# An antibody Fv against a RelE/ParE family toxin

The surface covered by this antibody Fv spans two helical stretches and the adjoining strands of a type II toxin-antitoxin system RelE/ParE family toxin. One stretch is rich in arginine and lysine, while the other mixes aliphatic and polar side chains. Every structure described here, and every gain, loss or lack of change, is estimated by computation rather than measured.

Target sequence: MSYKVEYTSKARKDLKKLPLDITQGIILSINSIKIDPYSYVKKIKGTKNHPLYTHRVGEHRVILDIEDDRLLIIST

Starting Fv: VH: EVQLVQSGAEVKKPGSSVKVSCKASGYTFTNYDMHWVRQAPGQGLEWIGEIDQADGETKYNQKFKDRATLTVDKSTSTAYMELSSLRSEDTAVYYCARLPSLPDWTPDAVWGQGTLVTVSS VL: DIQMTQSPSSVSASVGDRVTITCKASQSVNELLAWYQQKPGKSPKLLIYKEFSRQSGVPSRFSDSGSGTDFTLTISSLQPEDFATYFCQQSLSTPLTFGGGTKVEIK

Structure prediction before any mutation:
Amino acid sequence: MSYKVEYTSKARKDLKKLPLDITQGIILSINSIKIDPYSYVKKIKGTKNHPLYTHRVGEHRVILDIEDDRLLIIST
Amino acid sequence: EVQLVQSGAEVKKPGSSVKVSCKASGYTFTNYDMHWVRQAPGQGLEWIGEIDQADGETKYNQKFKDRATLTVDKSTSTAYMELSSLRSEDTAVYYCARLPSLPDWTPDAVWGQGTLVTVSS
Amino acid sequence: DIQMTQSPSSVSASVGDRVTITCKASQSVNELLAWYQQKPGKSPKLLIYKEFSRQSGVPSRFSDSGSGTDFTLTISSLQPEDFATYFCQQSLSTPLTFGGGTKVEIK
Repeated sequence: MSYKVEYTSKARKDLKKLPLDITQGIILSINSIKIDPYSYVKKIKGTKNHPLYTHRVGEHRVILDIEDDRLLIIST
Repeated sequence: EVQLVQSGAEVKKPGSSVKVSCKASGYTFTNYDMHWVRQAPGQGLEWIGEIDQADGETKYNQKFKDRATLTVDKSTSTAYMELSSLRSEDTAVYYCARLPSLPDWTPDAVWGQGTLVTVSS
Repeated sequence: DIQMTQSPSSVSASVGDRVTITCKASQSVNELLAWYQQKPGKSPKLLIYKEFSRQSGVPSRFSDSGSGTDFTLTISSLQPEDFATYFCQQSLSTPLTFGGGTKVEIK
């Protein structure tokens, strides 16, 4: 089962400020984990009611929300 | 389901303007950019520009920068493309679309049904 | 701007044939190239985005190869529904640019 990846406006603007090779690396990493994202993320402490997650890509941290069939990228 | 529904066909005289609407549904409007692309009869595809649907920031193909205006209305989830100083060579089908693009990320594409704009005297 | 040169401009083929379409970019687009199918009177349909493989519902007879500047779309065994025009699109930078198209037709 694969989640549908979506990026917020903030995430897109964060990516637009990065070198293209870094942006490509982040996008590819997110695409590779969308089959089983829970195996690759850490839950952010203190987010019980609306759990958010982090995923590391090199020196960058990706903040994301995981719902039923959607993987929403909030920031990088 | 994601849908992009465009306004109907238009017939315009040279020198006038046209404004094509694109109503989006089935997704969070402000999470995506909207692209505009045209296709003249029997021809290939030509990118007009893009707009960030959250804040209205635009980029234009240099060919169109003096004549094209992209806008959004977040309250109605609708994007608009206006083209001024129309010429006969502007006769084309105009599409709104979500496209694969490194800065505006999604791995899929969704196209509107197209709006034929005919420019003739 | 990154120019996309697509060839051939048309090909006549029979059901069951293998069809190969190429796109060349004027500079490297890494692997950020998309392939579209368009039938007359219809909007383009995304088939393959190299970075993210085949789109949902696209038959396995469609495959792509290449990187950098040279890209190929292959239809391994042409079916009646595959008679259409095919375009490439580079997705690296704006303005987004498309190949000129390849019309795949009977005979």

Binder residues are marked HC for the heavy chain or LC for the light chain, and unmarked residues belong to the target. Numbering runs sequentially along each chain instead of following an antibody scheme. Each mutant is built from and compared with the reference, the best design so far, which at first is the starting Fv.

Mutant 1. HC N31D alters a CDR-H1 asparagine that hydrogen-bonds to target E6, rests against T8 and makes a backbone hydrogen bond with R12. The mutant ranks far worse, and the reference stands. It cannot be placed reliably on the target, so its contacts are unknown. Aspartate keeps the shape of asparagine but trades a hydrogen-bond donor for a negative charge, which probably repels E6.

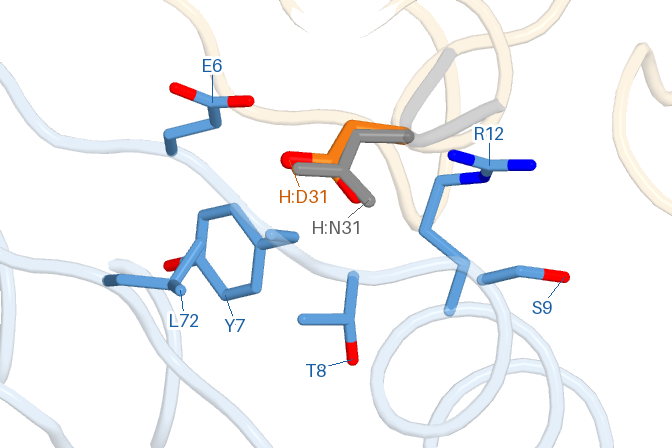
HC N31D laid onto the reference pose near target E6, T8 and R12, with the old side chain in gray, the new one in orange and target residues in blue. Dashes in these pictures mark polar contacts in a single prediction; the text goes by what most predictions agree on, which may be fewer bonds.

Mutant 2. HC Y32Q replaces a ring lying against target E6, and HC A54Q lengthens a CDR-H2 residue that only grazes S9. The pair ranks about the same as the reference and is not kept. HC Q32 gives up E6 for a marginal contact with R12, HC Q54 hydrogen-bonds to S9, and LC L32 settles against Q24. The gains may offset the loss, or neither swap may matter much.

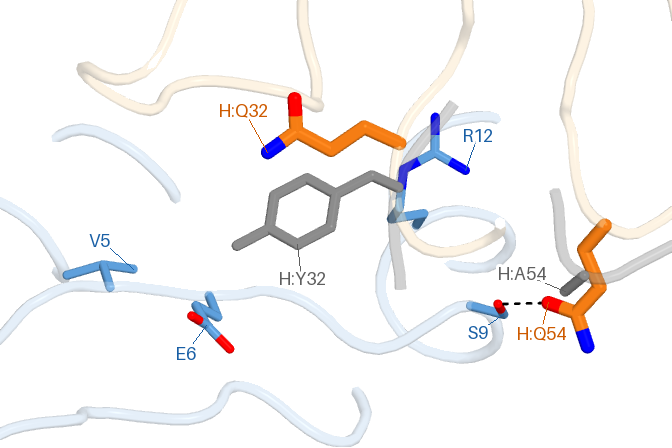
HC Y32Q and HC A54Q with target V5, E6, S9 and R12.

Mutant 3. HC L102V, HC P103Q and HC P107L all fall in CDR-H3. The leucine lies against target T23 and I27, the first proline meets K16, and the second has no lasting contact. This is a poorer predicted binder and is dropped. No dependable pose emerges. Removing two prolines could loosen the loop, and valine has less reach than leucine, but the effects cannot be separated.

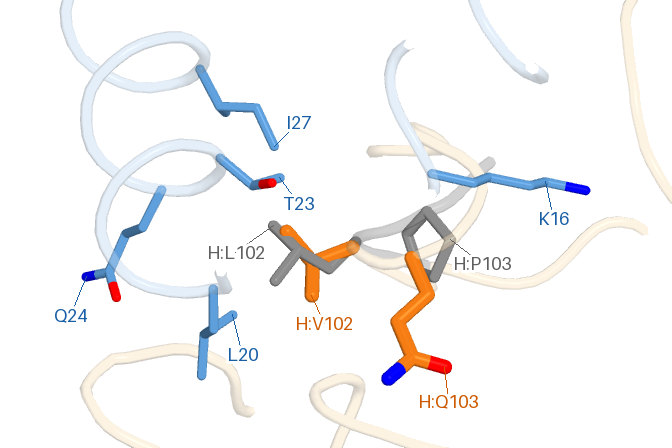
HC L102V and HC P103Q near target K16, T23 and I27.

Mutant 4. HC L102E puts an acid in place of the leucine that contacts target T23 and I27. It outperforms the starting Fv in silico and becomes the reference. HC E102 only brushes K16 and L20. Elsewhere, HC D33 gains packing against R12 and HC D52 a hydrogen bond to S9, while the HC D104 salt bridge to R12 and the LC N30 hydrogen bond to Q24 disappear. Extra negative charge near the basic helix may help, although this mixed exchange offers no clear explanation.

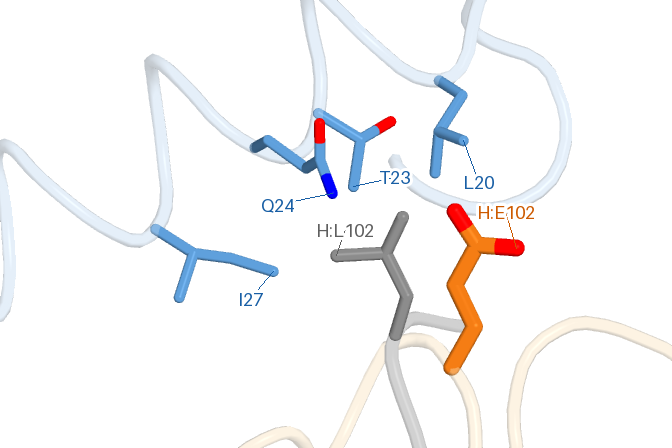
HC L102E with target L20, T23, Q24 and I27.

Mutant 5. HC P103D changes the neighbouring proline, which in the reference nestles against target R12, L15 and K16. The swap is predicted to impair binding severely and is discarded. The bound arrangement is uncertain. Although two of those neighbours are basic, the site probably suits a compact nonpolar ring that fits against their aliphatic portions and restrains the loop backbone.

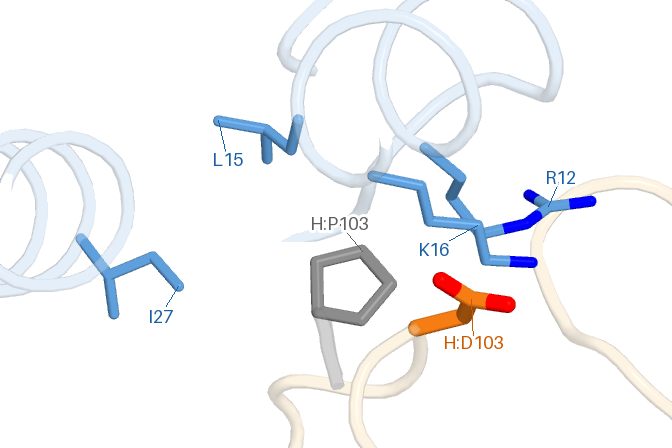
HC P103D laid onto the reference pose beside target R12, L15, K16 and I27.

Mutant 6. HC T30Q, HC D52V and LC L32Y come together. HC D52 hydrogen-bonds to target S9 and forms salt bridges with R12 and K13, whereas HC T30 merely skims S9 and R12, and LC L32 skims Q24. The mutant ranks far worse and is not kept. HC V52 makes no stable contact and HC Q30 stays peripheral, though LC Y32 hydrogen-bonds to Q24. Also lost are the HC E50 salt bridge to K16, the HC Y32 hydrogen bond to E6 and HC D33 packing against R12. Removal of the well-connected carboxylate is the likeliest cause, but it is not tested alone.

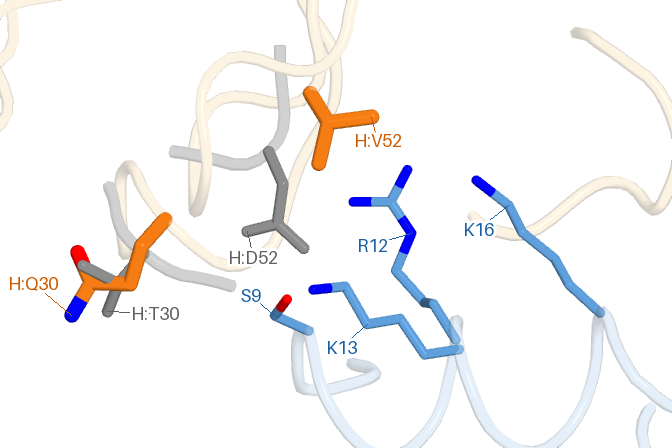
HC D52V and HC T30Q with target S9, R12, K13 and K16.

Mutant 7. HC N31I replaces the asparagine that contacts target E6, Y7 and R12, and HC P103V the proline against R12, L15 and K16. The result is a much poorer predicted binder, leaving the reference unchanged. The model settles on no trustworthy complex. Isoleucine has no side-chain donor for E6, and valine, though nonpolar, lacks the backbone constraint of proline. Either or both could be responsible.

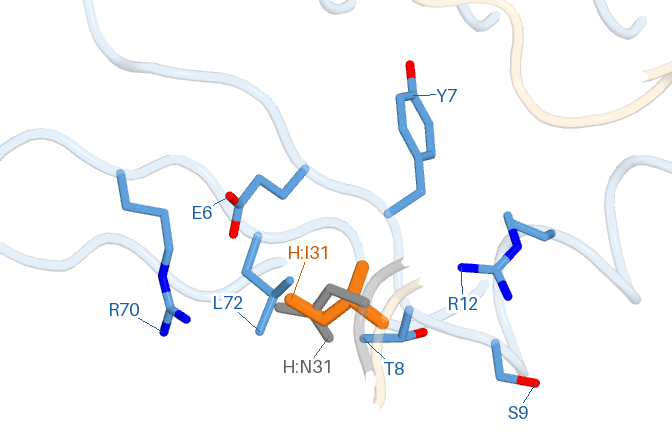
HC N31I near target E6, Y7, T8 and R12.

Mutant 8. HC T30L and HC Q53Y enlarge two residues at the rim. Both old side chains lie just within reach of target R12, and the threonine also of S9. The mutant underperforms heavily in silico and is set aside. Its pose is unresolved, and such light original contacts do not explain the size of the drop. Added bulk might disturb the adjacent binding residues of CDR-H1 and CDR-H2.

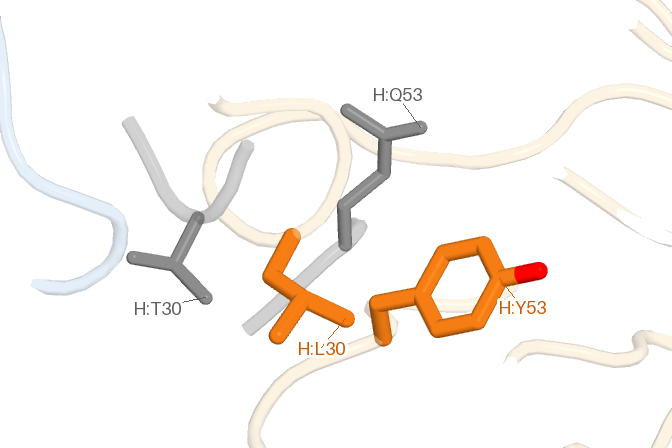
HC T30L and HC Q53Y, with no target residue near enough to draw.

Mutant 9. HC D52Y replaces the aspartate that engages target S9, R12 and K13, while HC E102N replaces the glutamate loosely touching K16 and L20. Together they are predicted to impair binding greatly, and neither is retained. No reliable contacts can be assigned. Two negative charges vanish from a surface facing a basic helix, and tyrosine may also be too large for the space the aspartate fills.

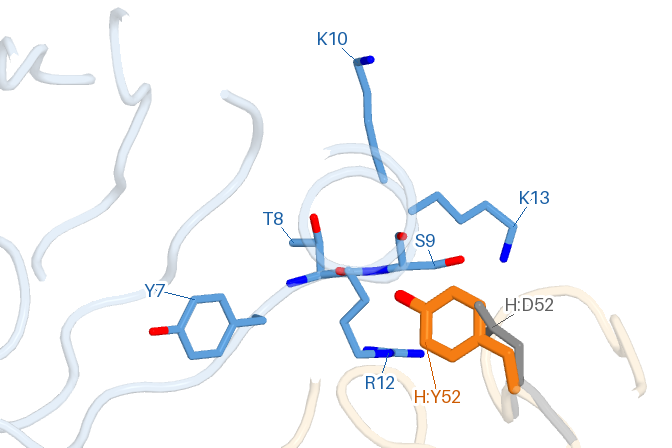
HC D52Y laid onto the reference pose near target S9, R12 and K13.

Mutant 10. HC Y32G and HC D33A shorten adjacent CDR-H1 residues. The tyrosine lies against target E6 and hydrogen-bonds to it, and the aspartate forms salt bridges with R12 and K16. This mutant ranks far worse and is dropped. It yields no convincing pose. Neither new residue can reproduce those interactions, and glycine may also make the loop more flexible. The earlier tolerance of HC Y32Q hints that the aspartate matters more, without establishing it.

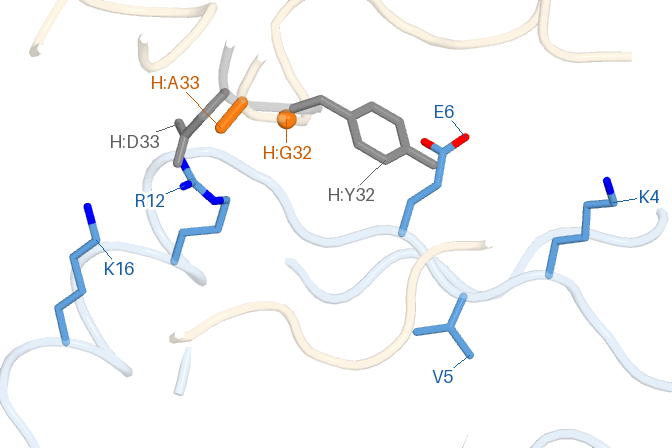
HC Y32G and HC D33A near target E6, R12 and K16.

Mutant 11. HC T30Y places an aromatic ring where threonine lightly touches target S9 and R12. It underperforms in silico, so the threonine stays. HC Y30 makes only glancing contact with R12, HC D33 loses its packing against that arginine, and HC K59 comes close to the like-charged K16. The ring seems to unsettle nearby contacts while adding little of its own.

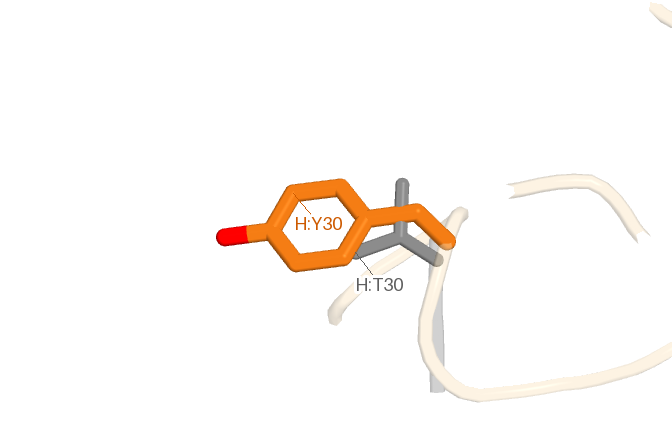
HC T30Y, with no target residue close enough to show.

Mutant 12. HC N31H changes the asparagine contacting target E6, Y7 and R12, and LC L32N a leucine at the edge of Q24. The mutant is a poorer predicted binder and is not carried forward. HC H31 preserves the hydrogen bonds with E6 and R12, but leans on L72 instead of E6 and Y7. LC N32 remains marginal, and HC D33 no longer packs against R12. Histidine may supply the donor yet fit less well, though the LC swap could contribute.

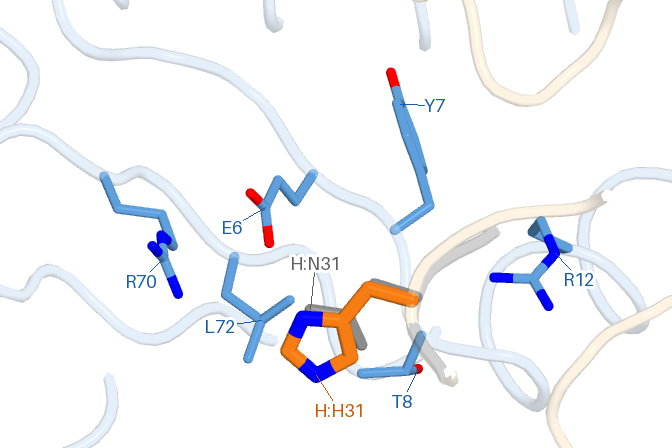
HC N31H near target E6, Y7, R12 and L72.

Mutant 13. HC E102L restores the starting leucine where glutamate brushes target K16 and L20, and HC P107E replaces a proline with no persistent target contact. The combination is predicted to improve binding and becomes the reference. HC L102 rests against T23, and HC E107 forms a salt bridge with K34. This design differs from the starting Fv only by HC P107E, which points to the new charge pair as the likely source of the gain.

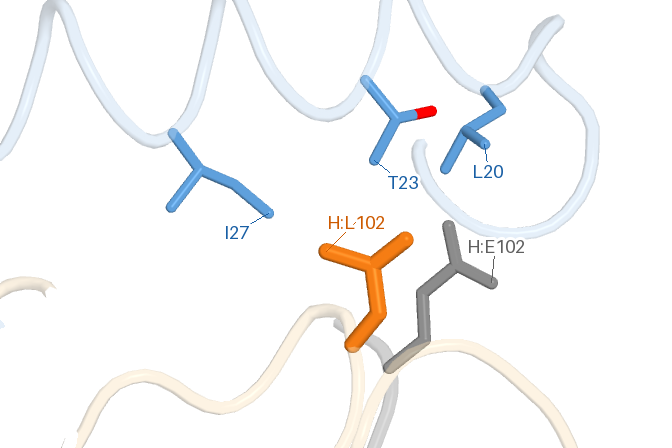
HC E102L with target L20, T23 and I27.

Mutant 14. HC Q53T, LC E31N and LC E51L alter residues in faint contact with target R12, Q24 and L28, respectively. The mutant ranks better, and all three swaps enter the reference. HC T53 stays marginal and LC N31 has no steady partner, but LC L51 packs against Q24 and L28. Its neighbour LC F52 adds contacts with I27 and L28, while HC L102 leaves T23. Replacing a carboxylate with leucine beside a hydrophobic patch plausibly lets CDR-L2 sit closer without burying a charge, although no swap is isolated.

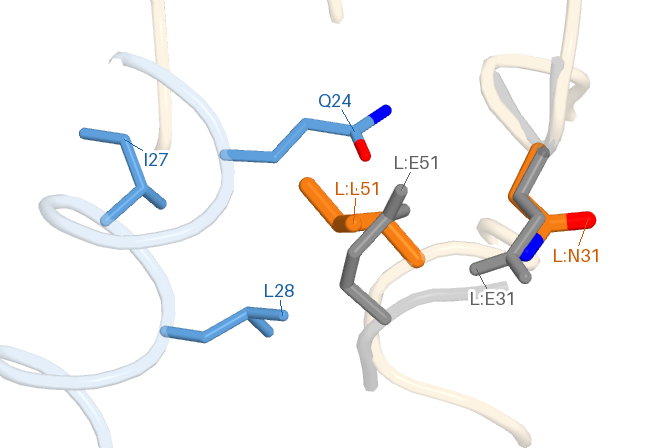
LC E51L and LC E31N near target Q24, I27 and L28, with the old binder laid onto the new pose.

Mutant 15. HC D52S replaces the acid that holds target S9, R12 and K13, and LC L92W enlarges a CDR-L3 leucine lying against L20. The mutant is a far poorer predicted binder and is rejected. HC S52 keeps no regular contact, while LC W92 still meets L20. HC D104 gains a salt bridge to R12, but HC E50 loses its own to K16, and CDR-H1 loses some contact with E6 and R12. Even a small polar residue appears unable to stand in for the charge, though the tryptophan may share the blame.

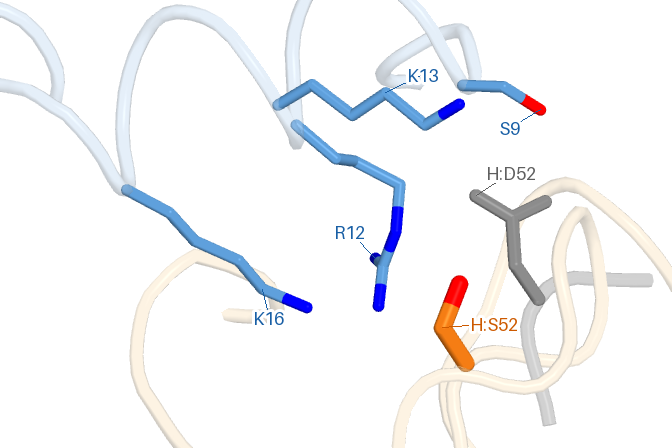
HC D52S with target S9, R12, K13 and K16.

Mutant 16. HC E107P returns the glutamate paired with target K34 to the starting proline. It ranks far worse, and the glutamate is kept. The proline has no consistent target contact, and HC D33 packing against R12 is lost as well. As a single swap, this shows the importance of the position and supports the salt bridge as the reason, though proline may also reshape the loop.

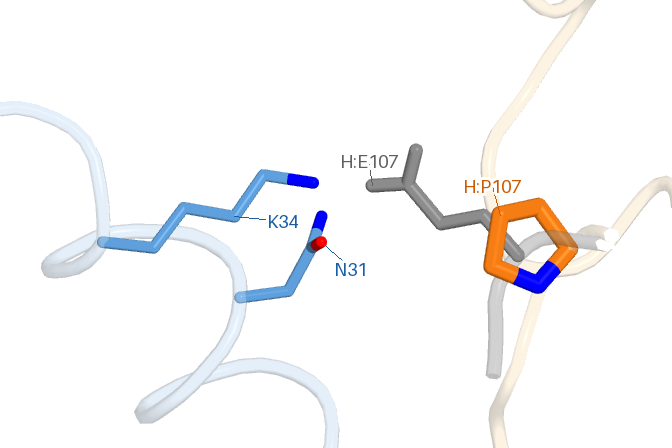
HC E107P with target N31 and K34.

Mutant 17. HC W105Y shrinks the CDR-H3 aromatic residue that lies across target Y7 and I27. The swap is predicted to impair binding and is not adopted. HC Y105 finds no stable contact, and the pose shifts. HC Y32 and HC S101 pick up contacts with R12, and HC D52 packs against K13, while HC T30, HC N31 and HC D33 each lose an interaction. The broad indole probably spans a gap that tyrosine cannot, helping to set the orientation of the Fv.

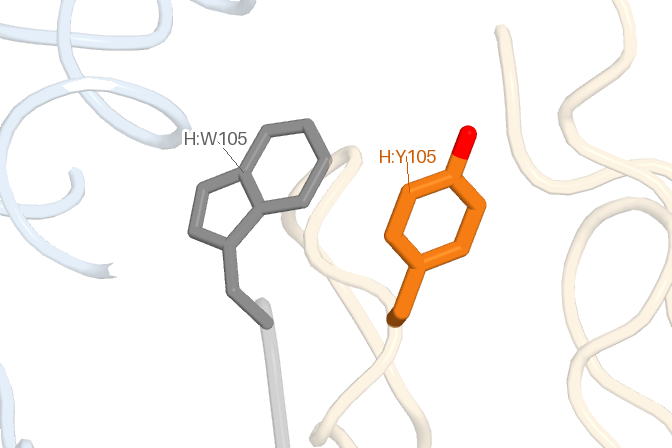
HC W105Y with the old binder laid onto the new pose and no target residue near enough to draw.

Mutant 18. HC P103D replaces the proline against target R12, L15 and K16, and HC E107D shortens the acid paired with K34. The mutant underperforms by a wide margin in silico, and the reference holds. HC D107 still reaches K34, but HC D103 retains only K16, which loses its salt bridges to HC D33 and HC E50. HC W105 gains contact with Q24. The proline swap is the likelier cause, given its effect alone in mutant 5.

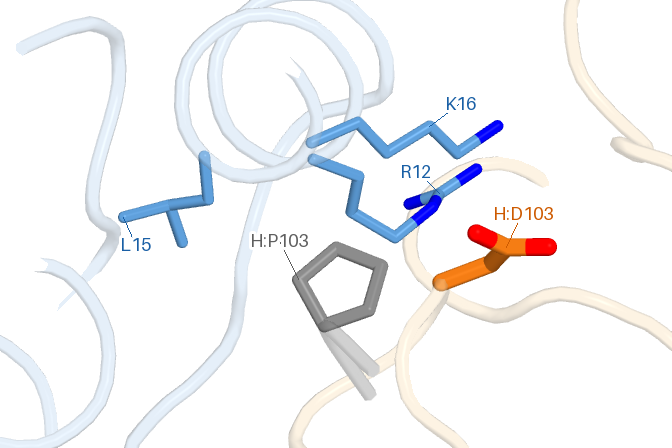
HC P103D with target R12, L15 and K16.

The best design overall is mutant 14, which ranks far better than the starting Fv and has a confidently predicted interface. It carries HC Q53T, HC P107E, LC E31N and LC E51L.

Final Fv: VH: EVQLVQSGAEVKKPGSSVKVSCKASGYTFTNYDMHWVRQAPGQGLEWIGEIDTADGETKYNQKFKDRATLTVDKSTSTAYMELSSLRSEDTAVYYCARLPSLPDWTEDAVWGQGTLVTVSS VL: DIQMTQSPSSVSASVGDRVTITCKASQSVNNLLAWYQQKPGKSPKLLIYKLFSRQSGVPSRFSDSGSGTDFTLTISSLQPEDFATYFCQQSLSTPLTFGGGTKVEIK

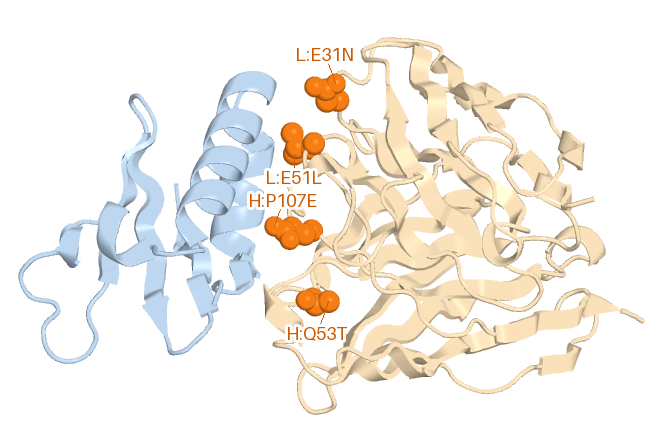
The final complex, with the target in pale blue, the binder in pale orange and the side chains that differ from the start as orange spheres.

The predictions favor a binder that meets target R12, K13 and K16 with a cluster of acids: HC D33, HC E50, HC D52, HC D55 and HC E57. Every mutant lacking HC D33 or HC D52 ranks far worse, although each also carries another swap. A separate glutamate, HC E107, is favored opposite K34. Target E6 calls for neutral hydrogen-bond donors, supplied by HC N31 and HC Y32, with the asparagine appearing the harder to replace.

Elsewhere the predictions favor nonpolar fit: the compact ring of HC P103 against R12, L15 and K16, and the large ring of HC W105 across Y7 and I27. In the best design, LC L51 and LC F52 cover the patch around I27 and L28, and LC L92 meets L20. HC position 102 is more permissive, accepting leucine or glutamate. The changes to avoid, by these estimates, are an acid facing E6, loss of the central carboxylates, extra bulk at HC T30, a smaller ring at HC W105 and replacement of HC P103, even by an acid that seems to match its basic neighbours.